Side-chain replacements in a minibinder for a DUF1450 protein

The target is a DUF1450 domain-containing protein from the Bacillaceae, and the sequence used here may represent one domain of it.

Target sequence: MQVLTIEICGNNELSWEEGWLDKIRMLGLQKGLEVQIDVNECHDLCSECMMYPYLIVERHVLMADSIPELYQRLVRYLDEKLSQASRREGDEHA

Starting binder, 88 residues: SLLKREAARMMRRLRDLLRKIFKNPRDSRGPMREMRRVMKELIRVLKDNGIHDGADEVEHMVDHEAHSAQGLLRAFARLIQVVMKNVN

The predicted pose of the binder on its target:
Amino acid sequence: MQVLTIEICGNNELSWEEGWLDKIRMLGLQKGLEVQIDVNECHDLCSECMMYPYLIVERHVLMADSIPELYQRLVRYLDEKLSQASRREGDEHA
Amino acid sequence: SLLKREAARMMRRLRDLLRKIFKNPRDSRGPMREMRRVMKELIRVLKDNGIHDGADEVEHMVDHEAHSAQGLLRAFARLIQVVMKNVN
């Protein structure tokens, strides 16, 4: 199973919400991914990390006004990535 | 638990106030005063539940440093750490 690493700042509200972290892990399983969540201490006090839920996936920053919106952005990100991978594989065999 | 749920609710309120402060810095005195009030309320809730480690430090930060946006940021960051360490 492929591992997907998601990074979260410990000062970010997403890190407070174990239920949402569990939902993200389950989302990964549903798509064939093992999600590993790294909660890191922020070395710089960034106002955005204190105010808006965000996460880092594959060097991309996803940010939103709410955790449910962030989750939906993560779903779309993963679906687009997996769809593009399937389309490229199909093109090579065709 | 009831304590974990209450603390999370207060931290979300604090996050919303912080958003107001940074969004409209020229009109932030009200939100800053409210943020200090909510922080002290959460600190009192922590102390009432036997959580004193770090709470006095944050209270000091609120009383003496949290009169600027950066001071509020630092105090809130420390308060989050206290809650996350001590509340299940």

The site combines the target's helical residues Glu13, Trp16, Ser47, Met50 and Met51 with loop residues such as Asn11, Glu17, Tyr52 and Asp65. The binder faces it with helices 1 and 4. Each variant is made from the incumbent, the best design so far, and compared with it. All structures and changes in binding are computed, not measured.

The first variant pairs R15I with I80L. The binder's Arg15, on helix 1, forms a salt bridge with the target's Glu13 and lies against Met51, while Ile80, on helix 4, touches target Trp16 and Met50. Carrying both replacements, the binder is predicted to attach far less firmly. It cannot be placed reliably on the target. Losing the charge pair is a plausible cause, but the reshaped side chain at position 80 may also contribute.

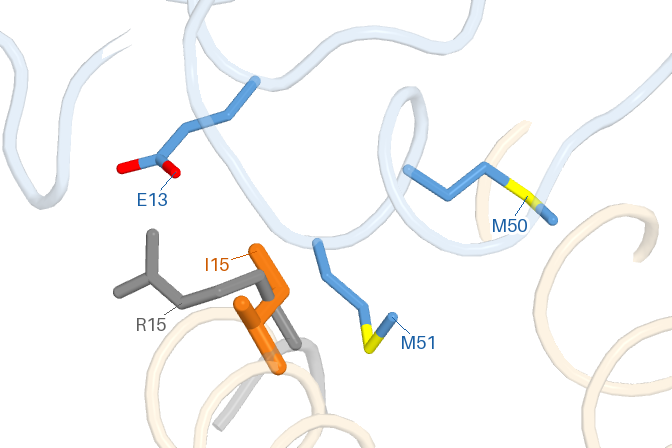
R15I beside target Glu13, Met50 and Met51, with the old side chain gray, the new one orange and the target's residues blue. Only one of the repeated predictions is pictured each time, with dashes for its possible hydrogen bonds; the text goes by what most predictions agree on, which may be fewer bonds.

A8T changes a helix 1 alanine that has no lasting contact with the target. The predicted binding verdict is strongly favorable. Thr8 now rests against the target's Trp16, so the longer side chain probably helps by reaching a ring that alanine falls short of. This variant becomes the incumbent.

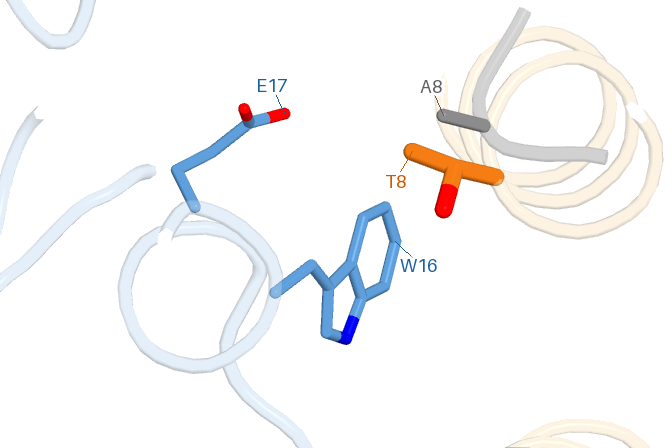
A8T beside target Trp16 and Glu17.

Next come R15H and L18M, both on helix 1. Arg15 pairs with the target's Glu13, and Leu18 lies across target Met50 and Met51. Set against the incumbent, the variant's modelled binding is far inferior, and no dependable arrangement of the complex emerges. Histidine is shorter than arginine and mostly uncharged, so it probably cannot keep the salt bridge, though the methionine may share the blame.

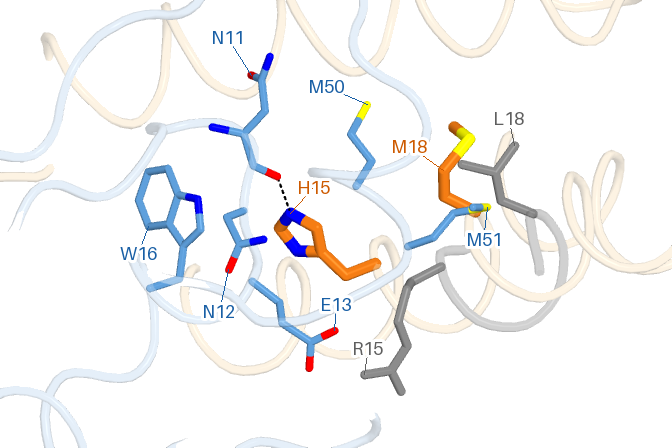
R15H and L18M near target Glu13, Trp16, Met50 and Met51.

R19K comes with A77G. Arg19, on helix 1, bridges to the target's Glu13, hydrogen-bonds to the backbone of Met51 and Asp65, and leans on Met51 and Tyr52. Ala77, on helix 4, touches target Met50. The pair is predicted to be very unfavorable for binding. Lys19 keeps the Met51 and Tyr52 contacts but loses Glu13 and Asp65. Gly77 only grazes target Asn11 and Met50, and the binder's Leu18 also leaves Met50. Lysine's single amino group probably cannot serve as many partners as arginine's guanidinium, and glycine may weaken the helix as well.

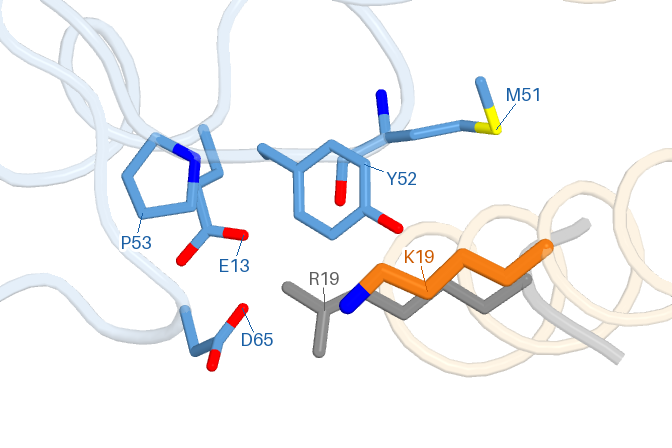
R19K among target Glu13, Met51, Tyr52 and Asp65.

M11F and L73A alter a helix 1 methionine touching the target's Trp16 and a helix 4 leucine touching its Ser47 and Met50. Carrying these, the binder is expected to attach more firmly. Phe11 stays on Trp16, Ala73 only brushes Ser47 and Met50, and the binder's Arg74 leaves target Leu45. An aromatic partner may suit tryptophan, or the smaller residue may let helix 4 settle better; the effects cannot be separated. Both replacements join A8T in the incumbent.

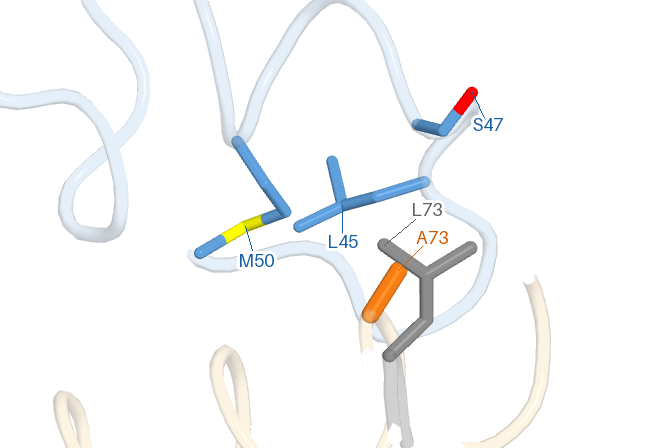
L73A near target Leu45, Ser47 and Met50.

R12D replaces a helix 1 arginine that lies along the target's Trp16 and forms a salt bridge with Glu17. The computed verdict on binding is strongly unfavorable. Asp12 holds no stable contact, and the binder's Ile80 loses a contact with target Asn11, although Arg15 gains packing against Glu13. Aspartate is probably too short to cover the ring, and its negative charge suits the neighboring glutamate poorly.

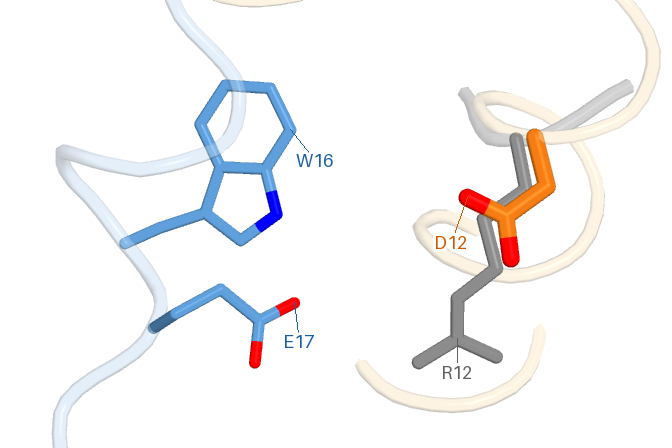
R12D beside target Trp16 and Glu17.

R12H changes the same arginine, together with I80F, where isoleucine touches the target's Asn11, Trp16 and Met50. Against the incumbent, predicted binding is far inferior. Phe80 keeps those partners, but His12 makes no lasting contact. The binder's Thr8 also leaves Trp16, and its Arg19 loses the bridge to Glu13. Losing arginine could account for this, or the bulkier phenylalanine could be shifting the binder.

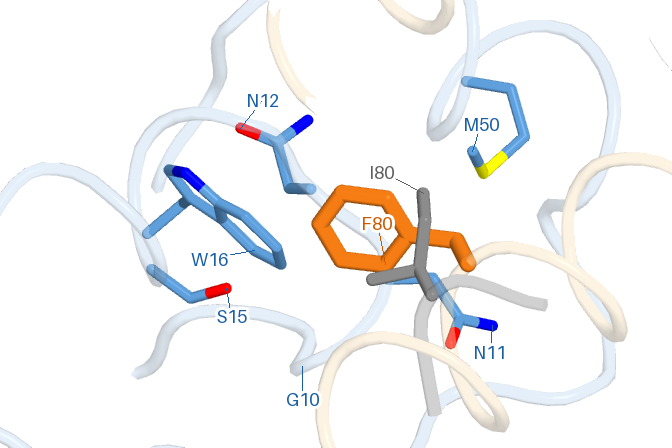
I80F near target Asn11, Trp16 and Met50.

R12L puts a hydrophobic side chain in place of that partner of target Trp16 and Glu17. It is predicted to be unfavorable for binding. Leu12 touches Trp16 and Glu13, and the binder's Phe76 gains contact with Trp16, but the Glu17 bridge is gone, as is Arg19's bridge to Glu13. The penalty is milder than with aspartate, suggesting that position 12 supplies both packing and charge and that leucine preserves only the packing.

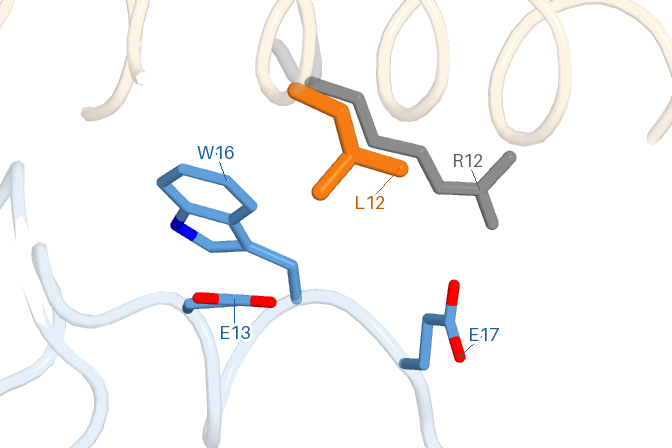
R12L beside target Glu13, Trp16 and Glu17.

F22S changes the helix 1 phenylalanine lying against the target's Ser47 and Met51. With it, the binder is predicted to attach much less firmly. Ser22 still reaches Met51 but not Ser47. A small polar side chain probably leaves exposed much of the surface that the ring covered.

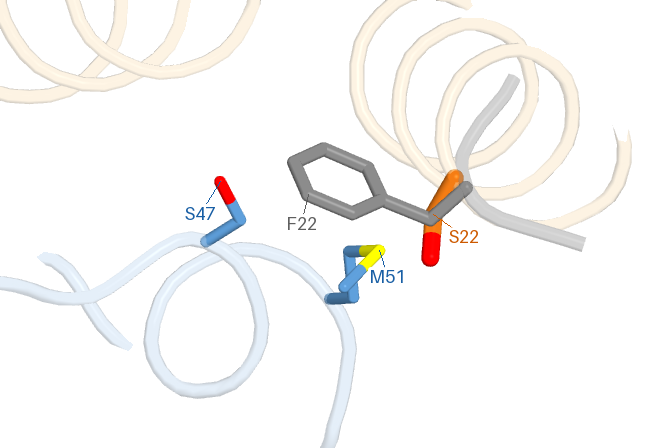
F22S beside target Ser47 and Met51.

T8V swaps the hydroxyl of Thr8, which touches the target's Trp16, for a methyl group. The modelled binding verdict is unfavorable. Val8 has nearly the same shape and still touches Trp16, so the contacts do not explain the decline. Evidently reaching the ring is not the whole story here.

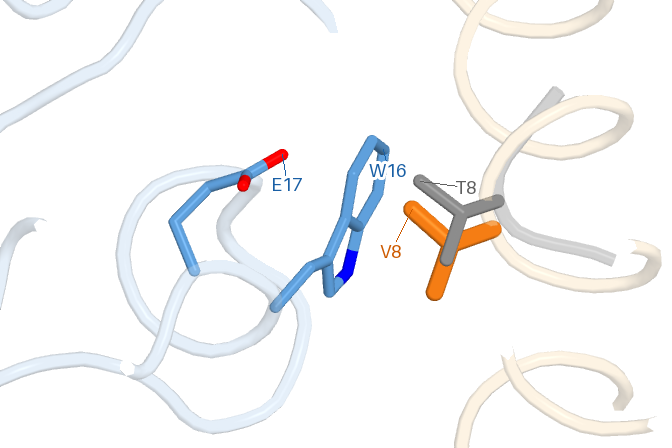
T8V beside target Trp16 and Glu17.

F11W enlarges the binder's ring that meets target Trp16. Compared with the incumbent, this variant's computed binding is far inferior, and its position on the target becomes uncertain. The double ring may be too big for a space that accepts methionine or phenylalanine.

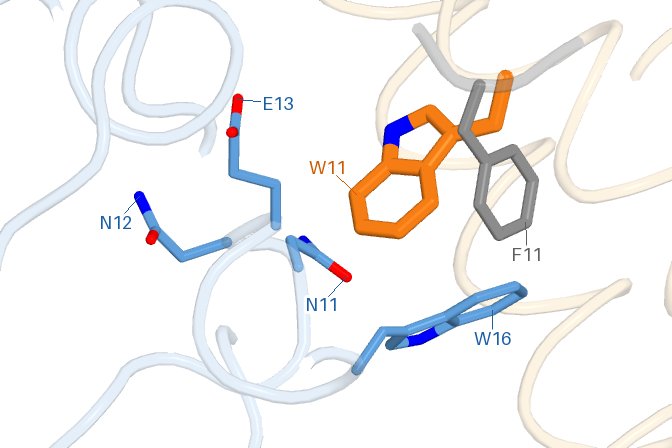
F11W near target Asn11, Glu13 and Trp16.

R19E and F22N change the arginine linking target Glu13, Met51, Tyr52 and Asp65, and the ring over target Ser47 and Met51. Together they are predicted to be very unfavorable for binding, and no trustworthy complex results. Glutamate would face an acid and backbone oxygens without being able to donate hydrogen bonds, while asparagine gives up the aromatic surface. Either might be enough.

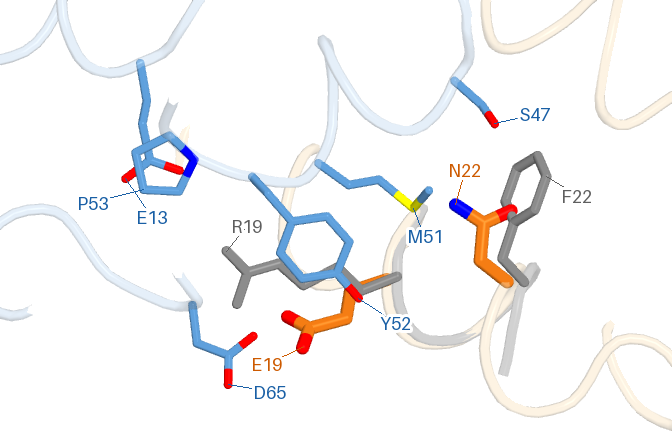
R19E and F22N near target Glu13, Ser47, Met51 and Asp65, with the variant laid onto the earlier design's pose.

A73M lengthens the helix 4 alanine that just brushes the target's Ser47 and Met50. Carrying it, the binder is expected to attach far less firmly. Met73 makes a fuller contact with Ser47 but none with Met50. A long side chain may crowd this spot, which would fit the earlier gain when leucine gave way to alanine, without proving its cause.

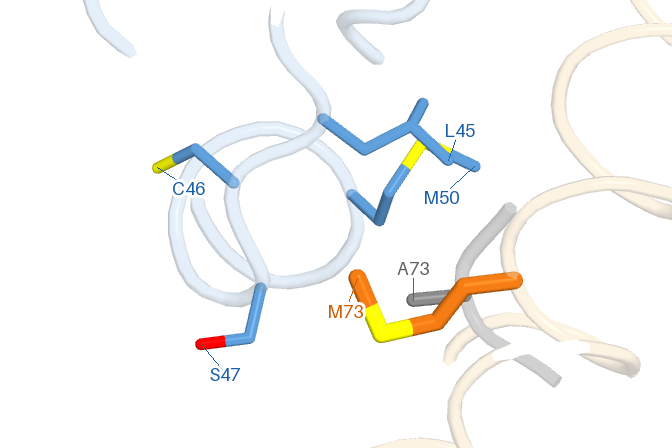
A73M near target Leu45, Ser47 and Met50.

F11M restores the starting residue opposite target Trp16, alongside F76I, where a helix 4 phenylalanine touches target Met50. The predicted verdict is strongly unfavorable for binding. Met11 still meets Trp16, whereas Ile76 has no persistent contact. Lost cover over Met50 is a likely contributor, but the paired change leaves the value of Phe11 unsettled.

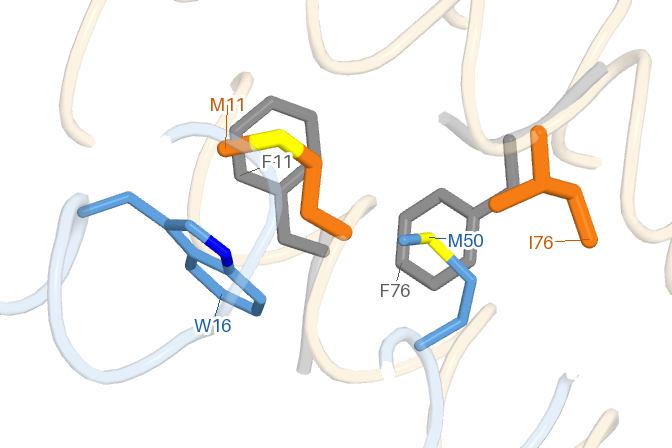
F11M and F76I beside target Trp16 and Met50.

L18G and R78N replace the leucine on target Met50 and Met51 and a helix 4 arginine with no regular target contact. Set against the incumbent, modelled binding is far inferior, and the binder finds no reliable placement. Glycine is the likelier culprit, since it removes a hydrophobic side chain and tends to destabilize helices, though it is not tested alone.

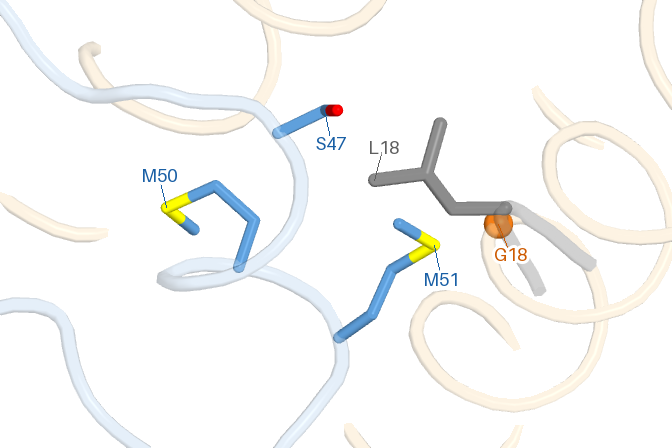
L18G near target Ser47, Met50 and Met51, with the variant laid onto the earlier design's pose.

T8L returns to the threonine against the target's Trp16. It is predicted to be about neutral for binding. Leu8 keeps that contact and also reaches target Glu18. The contacts do not clearly explain why leucine matches threonine when valine does not. The incumbent keeps Thr8.

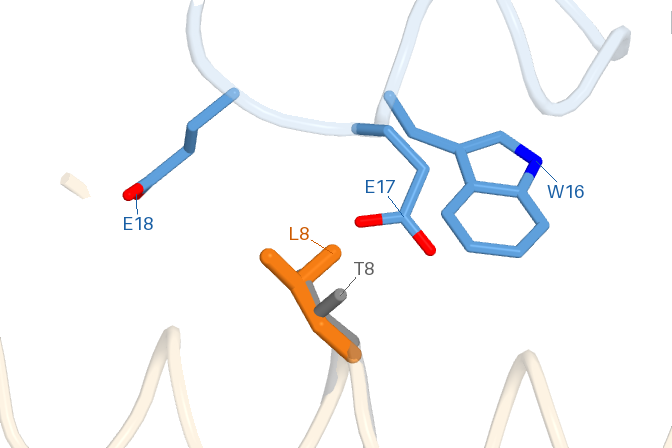
T8L near target Trp16, Glu17 and Glu18.

L18M and F22W change neighbors on helix 1, the leucine touching target Met50 and Met51 and the phenylalanine touching Ser47 and Met51. With both, the binder is predicted to attach less firmly. Trp22 keeps its partners, but Met18 only skims the two methionines, and the binder's Arg19 loses its bridge to Glu13. The larger ring may lift the helix, or methionine may fit less snugly than leucine.

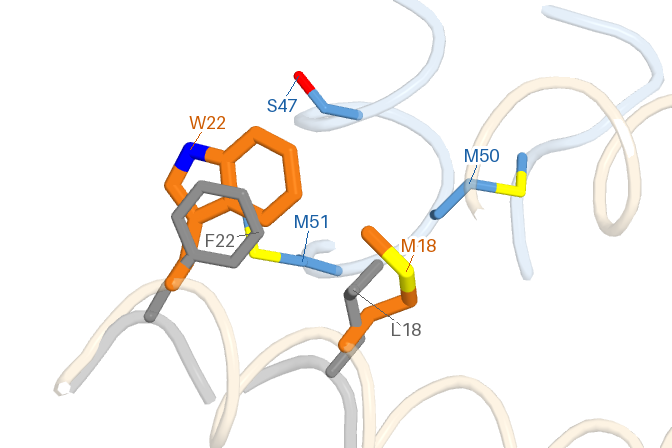
F22W and L18M beside target Ser47, Met50 and Met51.

Q81S and M84K both lie on helix 4, where Gln81 lightly touches the target's Asn11, Glu41 and Cys42, and Met84 rests on its Trp16. The computed binding verdict is strongly unfavorable. Ser81 makes no lasting contact, and Lys84 leaves Trp16 to hydrogen-bond with target Ser15 and the backbone of Gly10. The binder's Arg12 also comes off Trp16. The new polar bonds probably do not repay the uncovering of the ring, though Q81S may contribute.

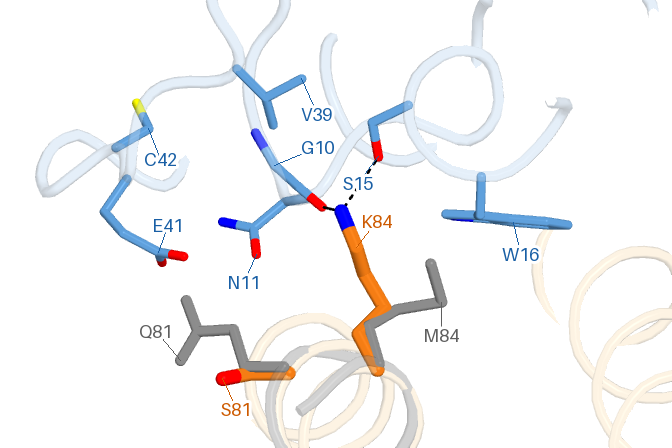
M84K and Q81S near target Gly10, Asn11, Ser15, Trp16, Glu41 and Cys42.

The best design overall carries A8T, M11F and L73A. It is predicted to bind far better than the starting design, with a confidently modelled interface.

Final sequence: SLLKREATRMFRRLRDLLRKIFKNPRDSRGPMREMRRVMKELIRVLKDNGIHDGADEVEHMVDHEAHSAQGLARAFARLIQVVMKNVN

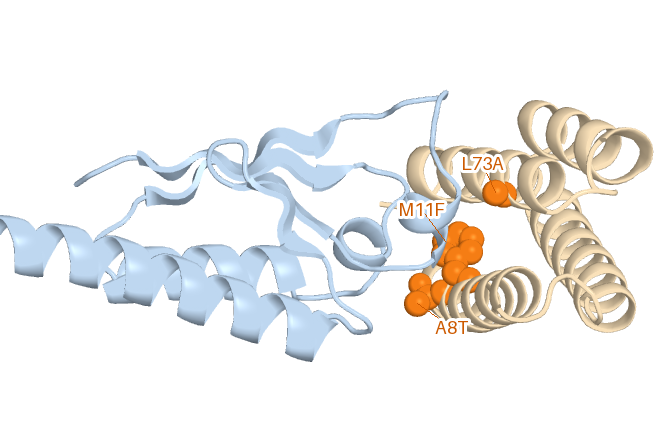
The whole final complex, with the target pale blue, the binder pale orange and side chains that differ from the start as orange spheres.

The predictions favor a binder that covers two hydrophobic patches and pairs with the acids beside them. The target's Trp16 is surrounded by the binder's Thr8, Phe11, Arg12, Ile80 and Met84. Position 8 does best with threonine or leucine, and position 11 accepts phenylalanine but not tryptophan. The target's Met50 and Met51 are covered by the binder's Leu18, Phe22, Phe76, Ala77 and Ile80, while nearby position 73 seems best kept small.

Arginine is favored at binder position 12 for target Glu17, and at positions 15 and 19 for target Glu13, with Arg19 also bonding to the target's backbone. The evidence is most direct for Arg12, since the other two change only in paired replacements. The predictions argue against acids or shorter side chains at these arginine positions, glycine in the contact helices, small polar residues at position 22, and trading cover over Trp16 for hydrogen bonds.